# Substitutions in a nanobody against the molybdopterin synthase sulfur carrier subunit

The target is the molybdopterin synthase sulfur carrier subunit from an Acidobacteriota bacterium.

Target sequence: MATDIVVEIVLFARIREVCDHKGHISVQVTDGARPVECFEVLCERFPGVRQFRSTLAVAVNEEYSDWEHVLCAGDVLSFIPPVSGG

Starting nanobody, numbered sequentially along the chain: EVQLLESGGGLVQPGGSLRLSCAASGRIGSNYIMGWFRQAPGKGREFVATITWSEGSTYYGDSVKGRFTISRDNSKNTAYLQMNSLRAEDTAVYYCAAFADEIISSSQRRPRNYWGQGTQVTVSS

Predicted complex (target, then binder):
């Protein structure tokens, strides 16, 4: 049975600074994974990302979502800092 | 909104080269990321390369490092993928993509994922 999927993570704003200025990262996660699991994989590669956990919004395929959304192969997951000036 | 149009695909022999272009309609903002993904028959979509629009920082999938080069020309609103040392396993439909964090209002932003229609690359003797 296929057990892993690939999720495309898009990084904006200050998160890129702690991810070696990458704007995008592909991650391989278990089928049925959620944004929280993808975030943990990202933190393993770039520990500084963890500082943003409590302030980030999650979007999946252009729609705001939450940390418990079940992801599918090929989903585009965006971690978006909150709008502070608004 | 942004529309993406790929060109430059075709048939090429192993070891050959091709250059793909992705012309964007509309303004490409400084926080945009452009890139290339590919999909071979019966397989999932695979990341190939991305470039940050304003900084020009590039990143590549492991299967293409050292062989492919992504670049962009801000004045032409175009991203390019130079593909060298092509192999049969590079055969796929190549899609241009753009990822953005677009301002909806003075206080709201929205992620946008733009995809092109794809261009076929076939590597065959």
């Amino acid at each position: 049975m296929a057990t892993d999927i690939v999720v495309e993570i898009v990084l904006f704003a200050r998160i890129r600074e702690v991810c070696d200025h990458k704007g995008h990262i592909s991650v391989q996660v278990t089928d049925g994974a959620r944004p929280v699991e993808c975030f943990e994989v990202l933190c393993e590669r770039f520990p500084g990302v963890r500082q943003f956990r409590s302030t980030l919004a999650v979007a999946v395929n252009e729609e705001y979502s939450d940390w418990e959304h079940v992801l599918c192969a090929g989903d585009v997951l965006s971690f978006i800092p909150p709008v502070s000036g608004g | 909104e942004v529309q993406l149009l790929e060109s430059g695909g075709g048939l090429v022999q192993p070891g050959g080269s091709l250059r793909l272009s992705c012309a964007a309609s509309g303004r490409i903002g400084s926080n945009y990321i452009m890139g290339w993904f590919r999909q071979a028959p019966g397989k999932g979509r695979e990341f190939v390369a991305t470039i940050t629009w304003s900084e020009g920082s590039t990143y590549y999938g492991d299967s293409v490092k050292g062989r492919f080069t992504i670049s962009r020309d801000n004045s032409k609103n175009t991203a390019y993928l130079q593909m060298n040392s092509l192999r049969a396993e590079d055969t796929a439909v190549y899609y241009c993509a753009a990822f953005a964090d677009e301002i909806i209002s003075s206080s709201q932003r929205r992620p946008r994922n733009y995809w092109g229609q794809g261009t076929q690359v076939t590597v065959s003797s």

All structures and all effects of sequence changes described here are computed predictions, not measurements.

## Step 1: S106A

The binder's S106, in CDR3, has no steady contact with the target. The short version for S106A: likely much worse binding than the starting design.

The variant has no reliable modelled placement on the target. Contacts do not explain this, though the serine hydroxyl may help shape the loop. The starting design remains the reference, the best design so far.

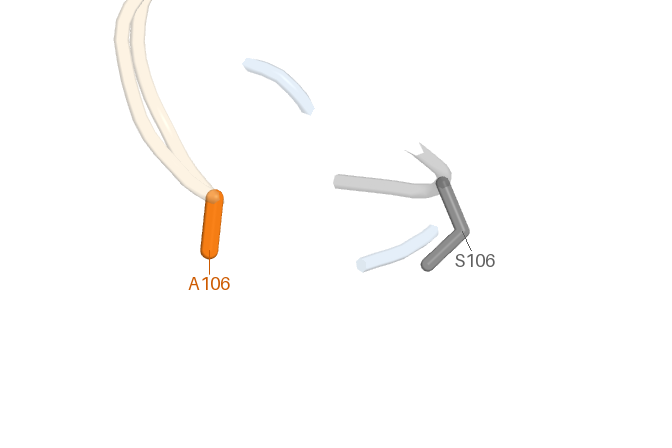
S106A overlaid on the earlier design's pose, with the old side chain gray and the new one orange; target residues, blue in close-ups, are too distant to appear. Dashes in these pictures mark polar contacts in a single prediction; only those that persist from model to model count as bonds in the text.

## Step 2: I33T

In CDR1, I33 rests against the target's R16 and G23. With I33T, predicted engagement of the target intensifies.

T33 keeps the G23 contact and forms a hydrogen bond to R16. The binder's S57 also settles against the target's H21 and hydrogen bonds to its backbone. Threonine is branched like isoleucine but carries a hydroxyl, which probably makes it a better neighbor for arginine. I33T is carried forward in the new reference.

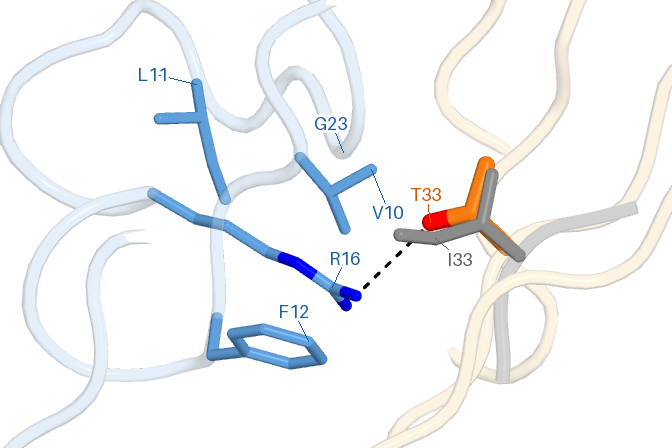
I33T with target residues V10, L11, F12, R16 and G23.

## Step 3: T52D

T52, in CDR2, only grazes the target's R16, H21, K22 and G23. When it becomes aspartate, the predicted outcome for binding is essentially no change.

D52 forms a salt bridge with R16. The binder's T58 gains a backbone hydrogen bond to target K22, P111 meets target F12, and S57 switches its hydrogen bond from the backbone of H21 to that of D20. However, the binder's N31 loses its backbone hydrogen bond to R16. Gains and losses appear to cancel, and the reference keeps T52.

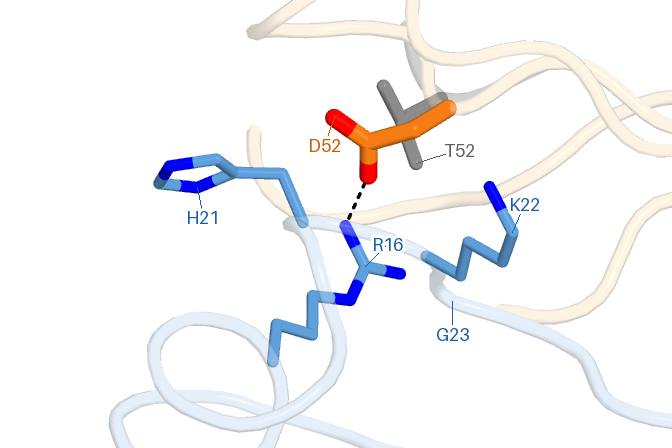
T52D with target residues R16, H21, K22 and G23.

## Step 4: R112Y

In the current reference, R112 of CDR3 makes only glancing contact with the target's E62. R112Y raises a flag: a possible large loss of affinity.

No dependable bound arrangement emerges. Tyrosine removes a positive charge beside an acidic residue and replaces a flexible chain with a rigid ring, and either change could contribute. R112 stays.

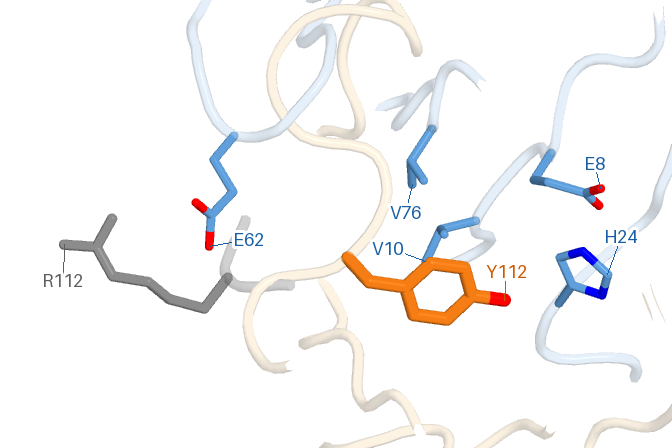
R112Y overlaid on the earlier pose, with target residues E8, V10, H24, E62 and V76.

## Step 5: T52I

This substitution puts isoleucine in place of T52, which lightly brushes the target's R16, H21, K22 and G23. The modelled effect of T52I on binding is a probable severe impairment.

I52 packs against those same residues, but the binder's S57 loses its hold on target H21, and Y59 loses contact with target H24. This polar patch seems to accept threonine or aspartate, whereas a larger hydrocarbon may displace neighboring parts of CDR2. The reference is unchanged.

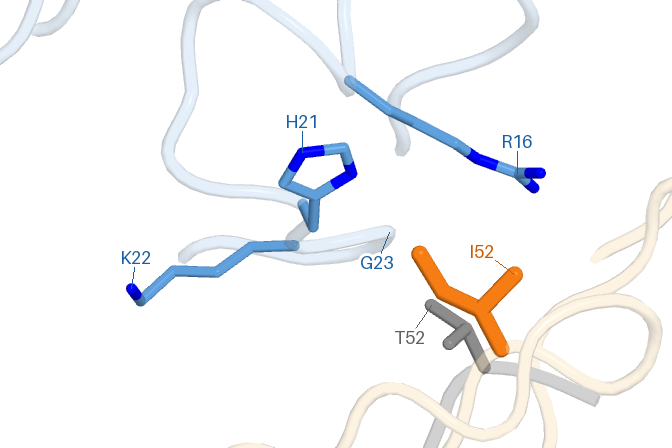
T52I with target residues R16, H21, K22 and G23.

## Step 6: P111I

P111, in CDR3, lies against the target's A59, E62 and I80. Under P111I, the interface is predicted to become stronger.

I111 retains these contacts and also reaches the target's Y64, while the binder's R109 gains a hydrogen bond to the backbone of target P81. A59, I80 and the Y64 ring offer a largely nonpolar surface, which isoleucine plausibly covers better than the compact proline. The new reference carries both I33T and P111I.

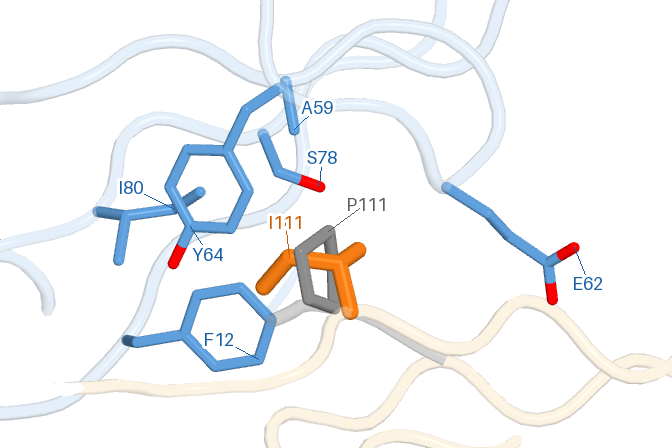
P111I with target residues F12, A59, E62, Y64, S78 and I80.

## Step 7: I111H

The newly installed I111 sits on the target's A59, E62, Y64 and I80. In short, I111H likely means far worse binding.

The model cannot place this variant with confidence. Proline and isoleucine both present aliphatic surfaces, whereas histidine's flat, polar ring may fit poorly and be costly to bury. I111 is retained.

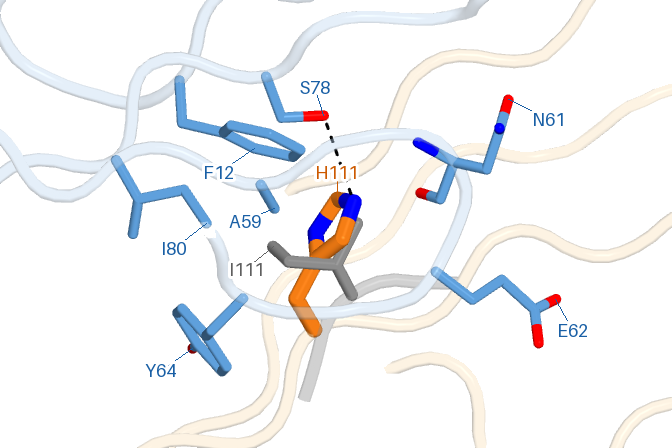
I111H with target residues F12, A59, N61, E62, Y64, S78 and I80.

## Step 8: F99Y

F99, in CDR3, packs against the target's V10 and V76. Computed engagement of the target wanes sharply in the F99Y variant.

Its position on the target is uncertain. Tyrosine adds only a hydroxyl, but that group needs both room and a hydrogen-bond partner, and a site formed by valines may offer neither. The reference keeps F99.

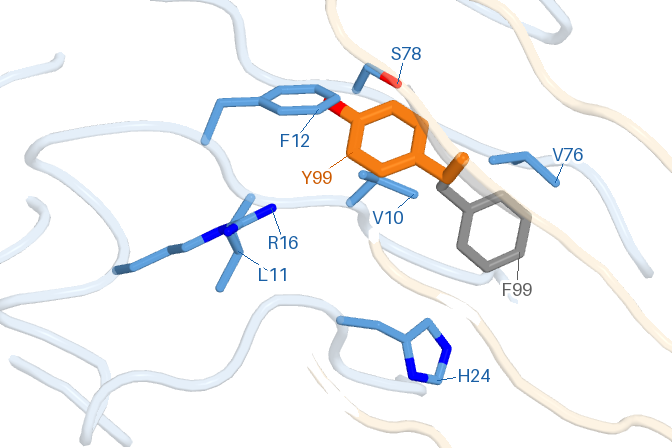
F99Y overlaid on the earlier pose, with target residues V10, L11, F12, R16, H24, V76 and S78.

## Step 9: S107T

S107, in CDR3, just skims the target's V83. Changing it to threonine leaves predicted binding about where it was.

T107 touches V83 just as lightly, so the extra methyl seems to find little to do. The salt bridge that the binder's R112 now makes with target E62 in the reference disappears, with no evident net cost. S107T is not adopted.

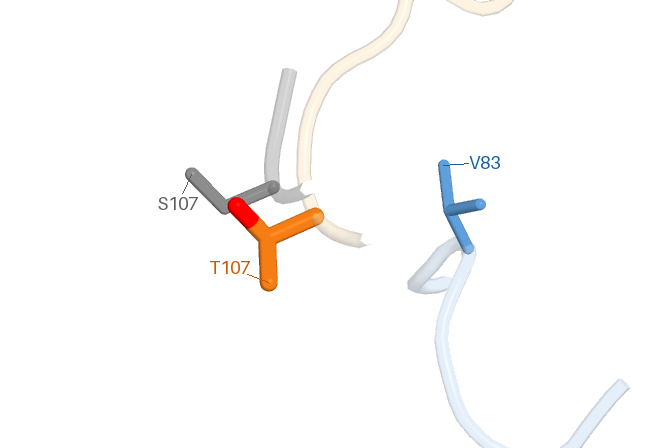
S107T with target residue V83.

## Step 10: S105V

S105, also in CDR3, has only marginal contact with the target's V83. The flag on S105V is a possible steep drop in affinity.

No convincing complex is predicted. So faint a contact hardly accounts for this; perhaps the loop needs a small, polar residue here and cannot accommodate a branched hydrocarbon. S105 stays.

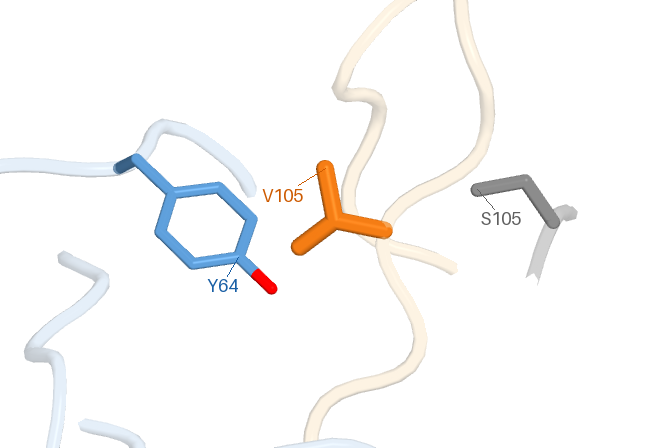
S105V overlaid on the earlier pose, with target residue Y64.

## Step 11: N113I

N113, in CDR3, makes a backbone hydrogen bond to the target's E62 and packs against E62 and V76. For binding, N113I is a probable major impairment.

The prediction settles on no trustworthy pose. Although V76 is nonpolar, the position also borders a charged glutamate, and asparagine's compact, polar amide may suit that boundary better than a hydrophobic group. The reference keeps N113.

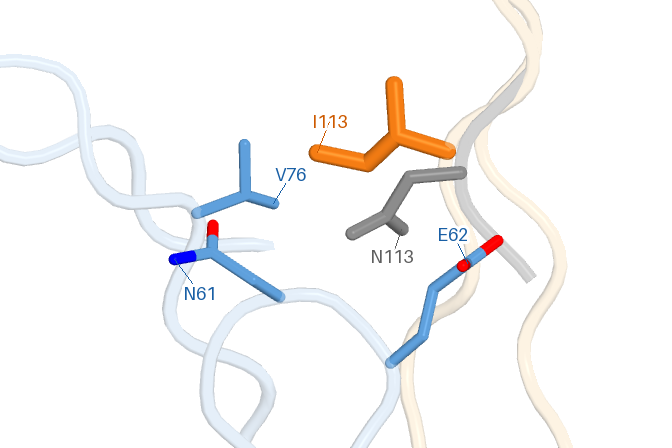
N113I overlaid on the earlier pose, with target residues N61, E62 and V76.

## Step 12: R112S

The reference's R112 forms a salt bridge with the target's E62. Under R112S, the interface is expected to become weaker.

S112 scarcely reaches E62. The binder's F47 also loses contact with target S26, and I111 with target A59. Serine and tyrosine both lack arginine's charge, suggesting that a long, positive side chain helps here. The bridge alone may not be the explanation, since S107T loses it without a clear penalty. R112 is retained.

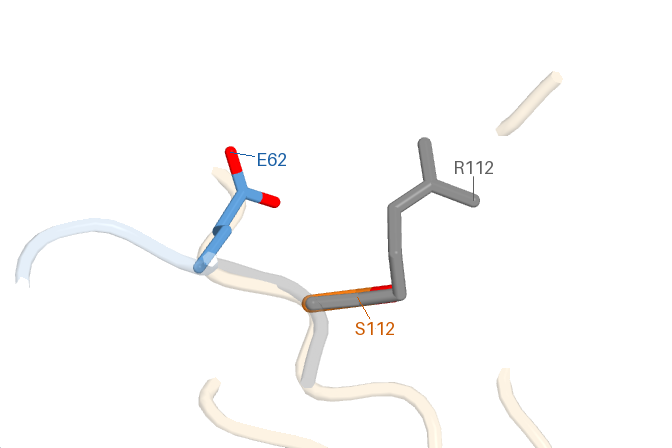
R112S with target residue E62.

## Step 13: N113F

Phenylalanine now replaces N113, which contacts the target's V76 and hydrogen bonds through its backbone to E62. The short version for N113F: binding is likely much worse.

F113 preserves those interactions and extends to the target's V10 and N61, while the binder's Y59 gains a hydrogen bond to the backbone of target S26. Yet the binder's F99 loses V76, F47 loses its packing on S26, and R45 loses its hydrogen bond to the backbone of target G74. The ring appears to win its contacts by unsettling others. The reference stands.

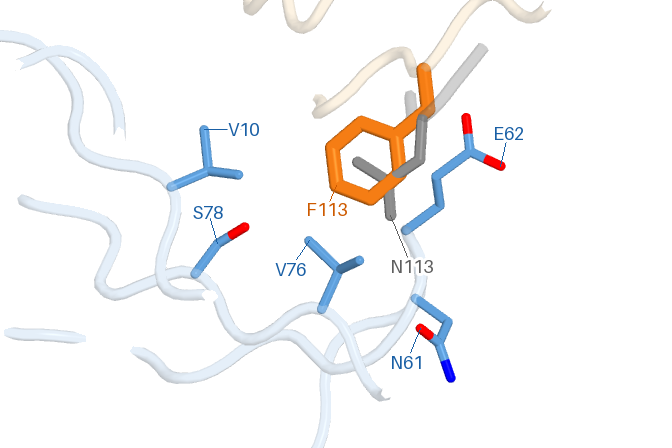
N113F with target residues V10, N61, E62, V76 and S78.

## Step 14: S105I

Isoleucine is tried in place of S105, on the fringe of the target's V83. Predicted engagement of the target falls steeply with S105I.

As with valine, there is no well-defined bound pose. Both replacements remove the hydroxyl and add branching close to the backbone, so a disturbed loop is plausible, though the contacts cannot confirm it. S105 stays.

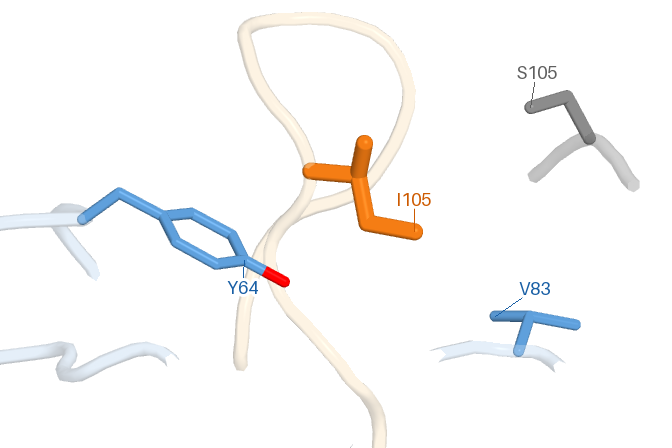
S105I overlaid on the earlier pose, with target residues Y64 and V83.

## Step 15: E55G

E55, in CDR2, makes only slight contact with the target's H21. With glycine in its place, the computed outcome for binding is a large decline.

The variant cannot be positioned reliably, and the small lost contact is a poor explanation. Glycine removes a charge and frees the backbone, which might loosen CDR2. The reference keeps E55.

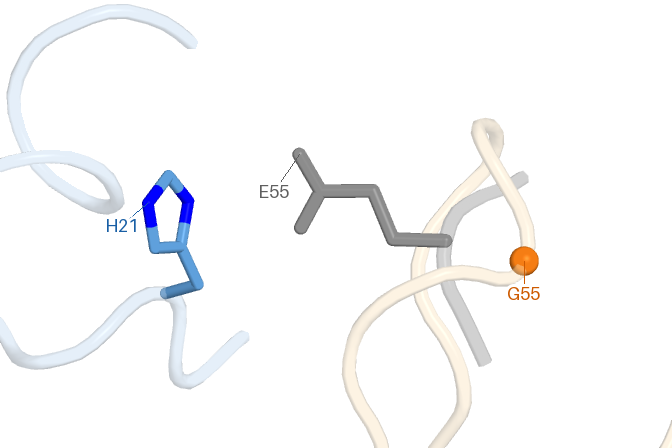
E55G with target residue H21.

## Step 16: D101W

D101, in CDR3, lies against the target's F12. D101W is flagged for a possible major loss of affinity.

The model finds no credible docking arrangement. Pairing an aromatic ring with F12 is chemically reasonable, but tryptophan may be too bulky here, or the aspartate may support the loop's shape. D101 is retained.

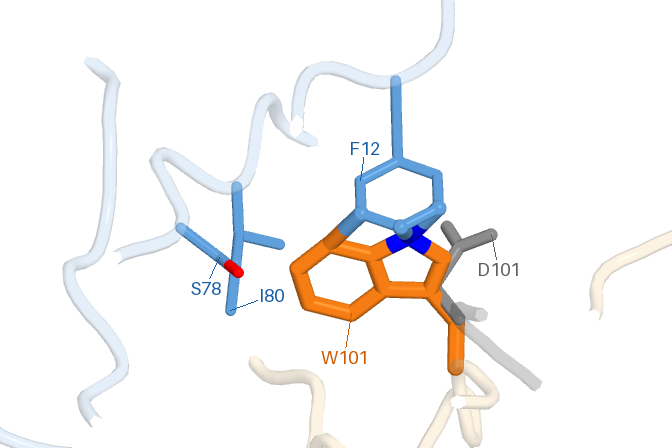
D101W with target residues F12, S78 and I80.

## Step 17: A100V

The neighboring A100 hardly touches the target's F12. A100V is a probable impairment to binding.

V100 makes no more of F12 than alanine does. The binder's E55 gains packing and a hydrogen bond with target H21, but I111 loses target A59 and R112 loses its salt bridge to E62. The added bulk may shift CDR3 without earning useful contact of its own. A100 stays.

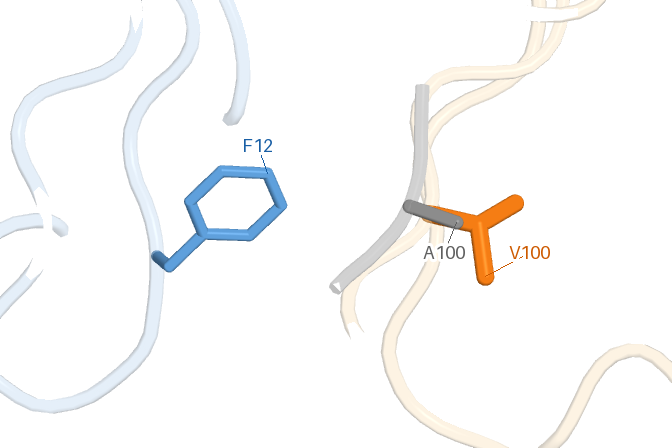
A100V with target residue F12.

## Step 18: N113Y

Tyrosine takes the place of N113, which sits against the target's E62 and V76. Under N113Y, the modelled interface becomes far weaker.

Y113 keeps these contacts and the backbone hydrogen bond to E62, reaches target N61 and hydrogen bonds to target S78. However, the binder's F47, F99 and I111 lose their packing on S26, V76 and A59, respectively. Isoleucine, phenylalanine and tyrosine all fare much worse than asparagine, suggesting little tolerance for larger, more hydrophobic groups. The reference is unchanged.

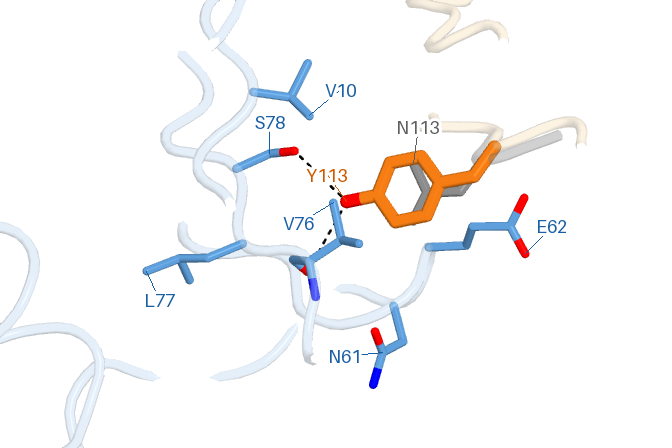
N113Y with target residues V10, N61, E62, V76, L77 and S78.

## Step 19: F99W

Tryptophan replaces F99, whose ring rests on the target's V10 and V76. Put briefly, F99W likely binds far worse.

Again the bound pose is unresolved. Tyrosine and tryptophan each add size and a polar group, so this site probably suits a wholly nonpolar ring of phenylalanine's dimensions. F99 stays.

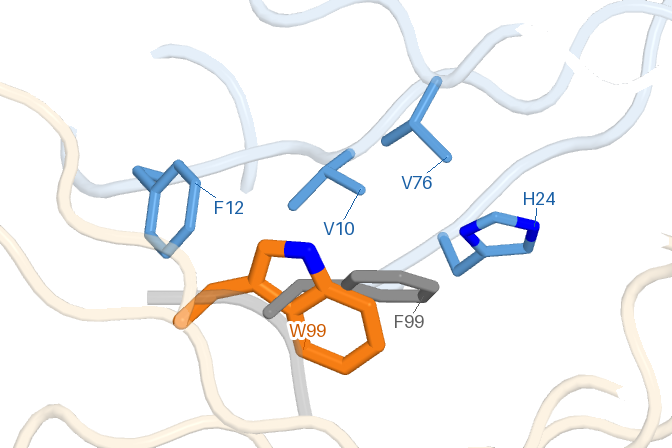
F99W with target residues V10, F12, H24 and V76.

## The final design

The best design overall carries I33T and P111I. It is predicted to bind far better than the starting nanobody, although confidence in its modelled interface is only moderate.

Final sequence: EVQLLESGGGLVQPGGSLRLSCAASGRIGSNYTMGWFRQAPGKGREFVATITWSEGSTYYGDSVKGRFTISRDNSKNTAYLQMNSLRAEDTAVYYCAAFADEIISSSQRRIRNYWGQGTQVTVSS

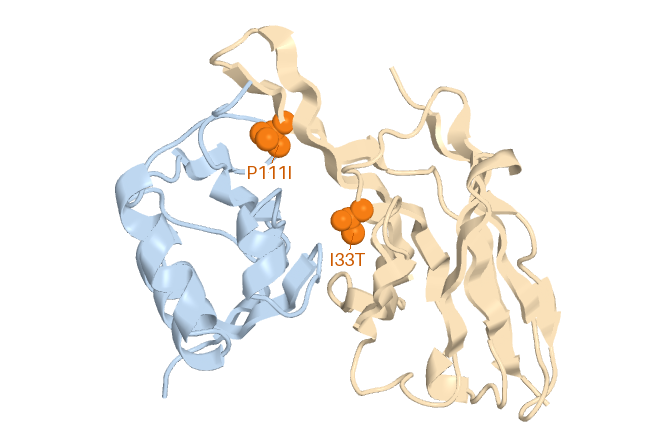
The whole final complex, with the target pale blue, the binder pale orange and the side chains that differ from the start shown as orange spheres.

## What this target wants from a binder

The predictions favor closely fitted nonpolar side chains on the target's strands: phenylalanine at binder position 99 against V10 and V76, and isoleucine at 111 against A59, I80 and nearby Y64. Beside the target's E62, they favor arginine at 112 and a compact, polar asparagine at 113.

Around the target's R16 and its H21 to G23 loop, small polar residues are preferred: threonine at binder position 33, and threonine or aspartate at 52. The binder's N31 and S57 add hydrogen bonds there. F37, F47, T50 and Y59 gather around target H24, R45 reaches target G74, and R109 spans target Y64 to V83, though none of these supporting residues is itself varied.

The predictions argue against extra bulk at binder positions 99, 100, 101 and 113, isoleucine at 52 and histidine at 111. They also favor keeping E55, S105 and S106, despite how little these touch the target. In these models, a new contact is worth having only when the rest of the interface holds together around it.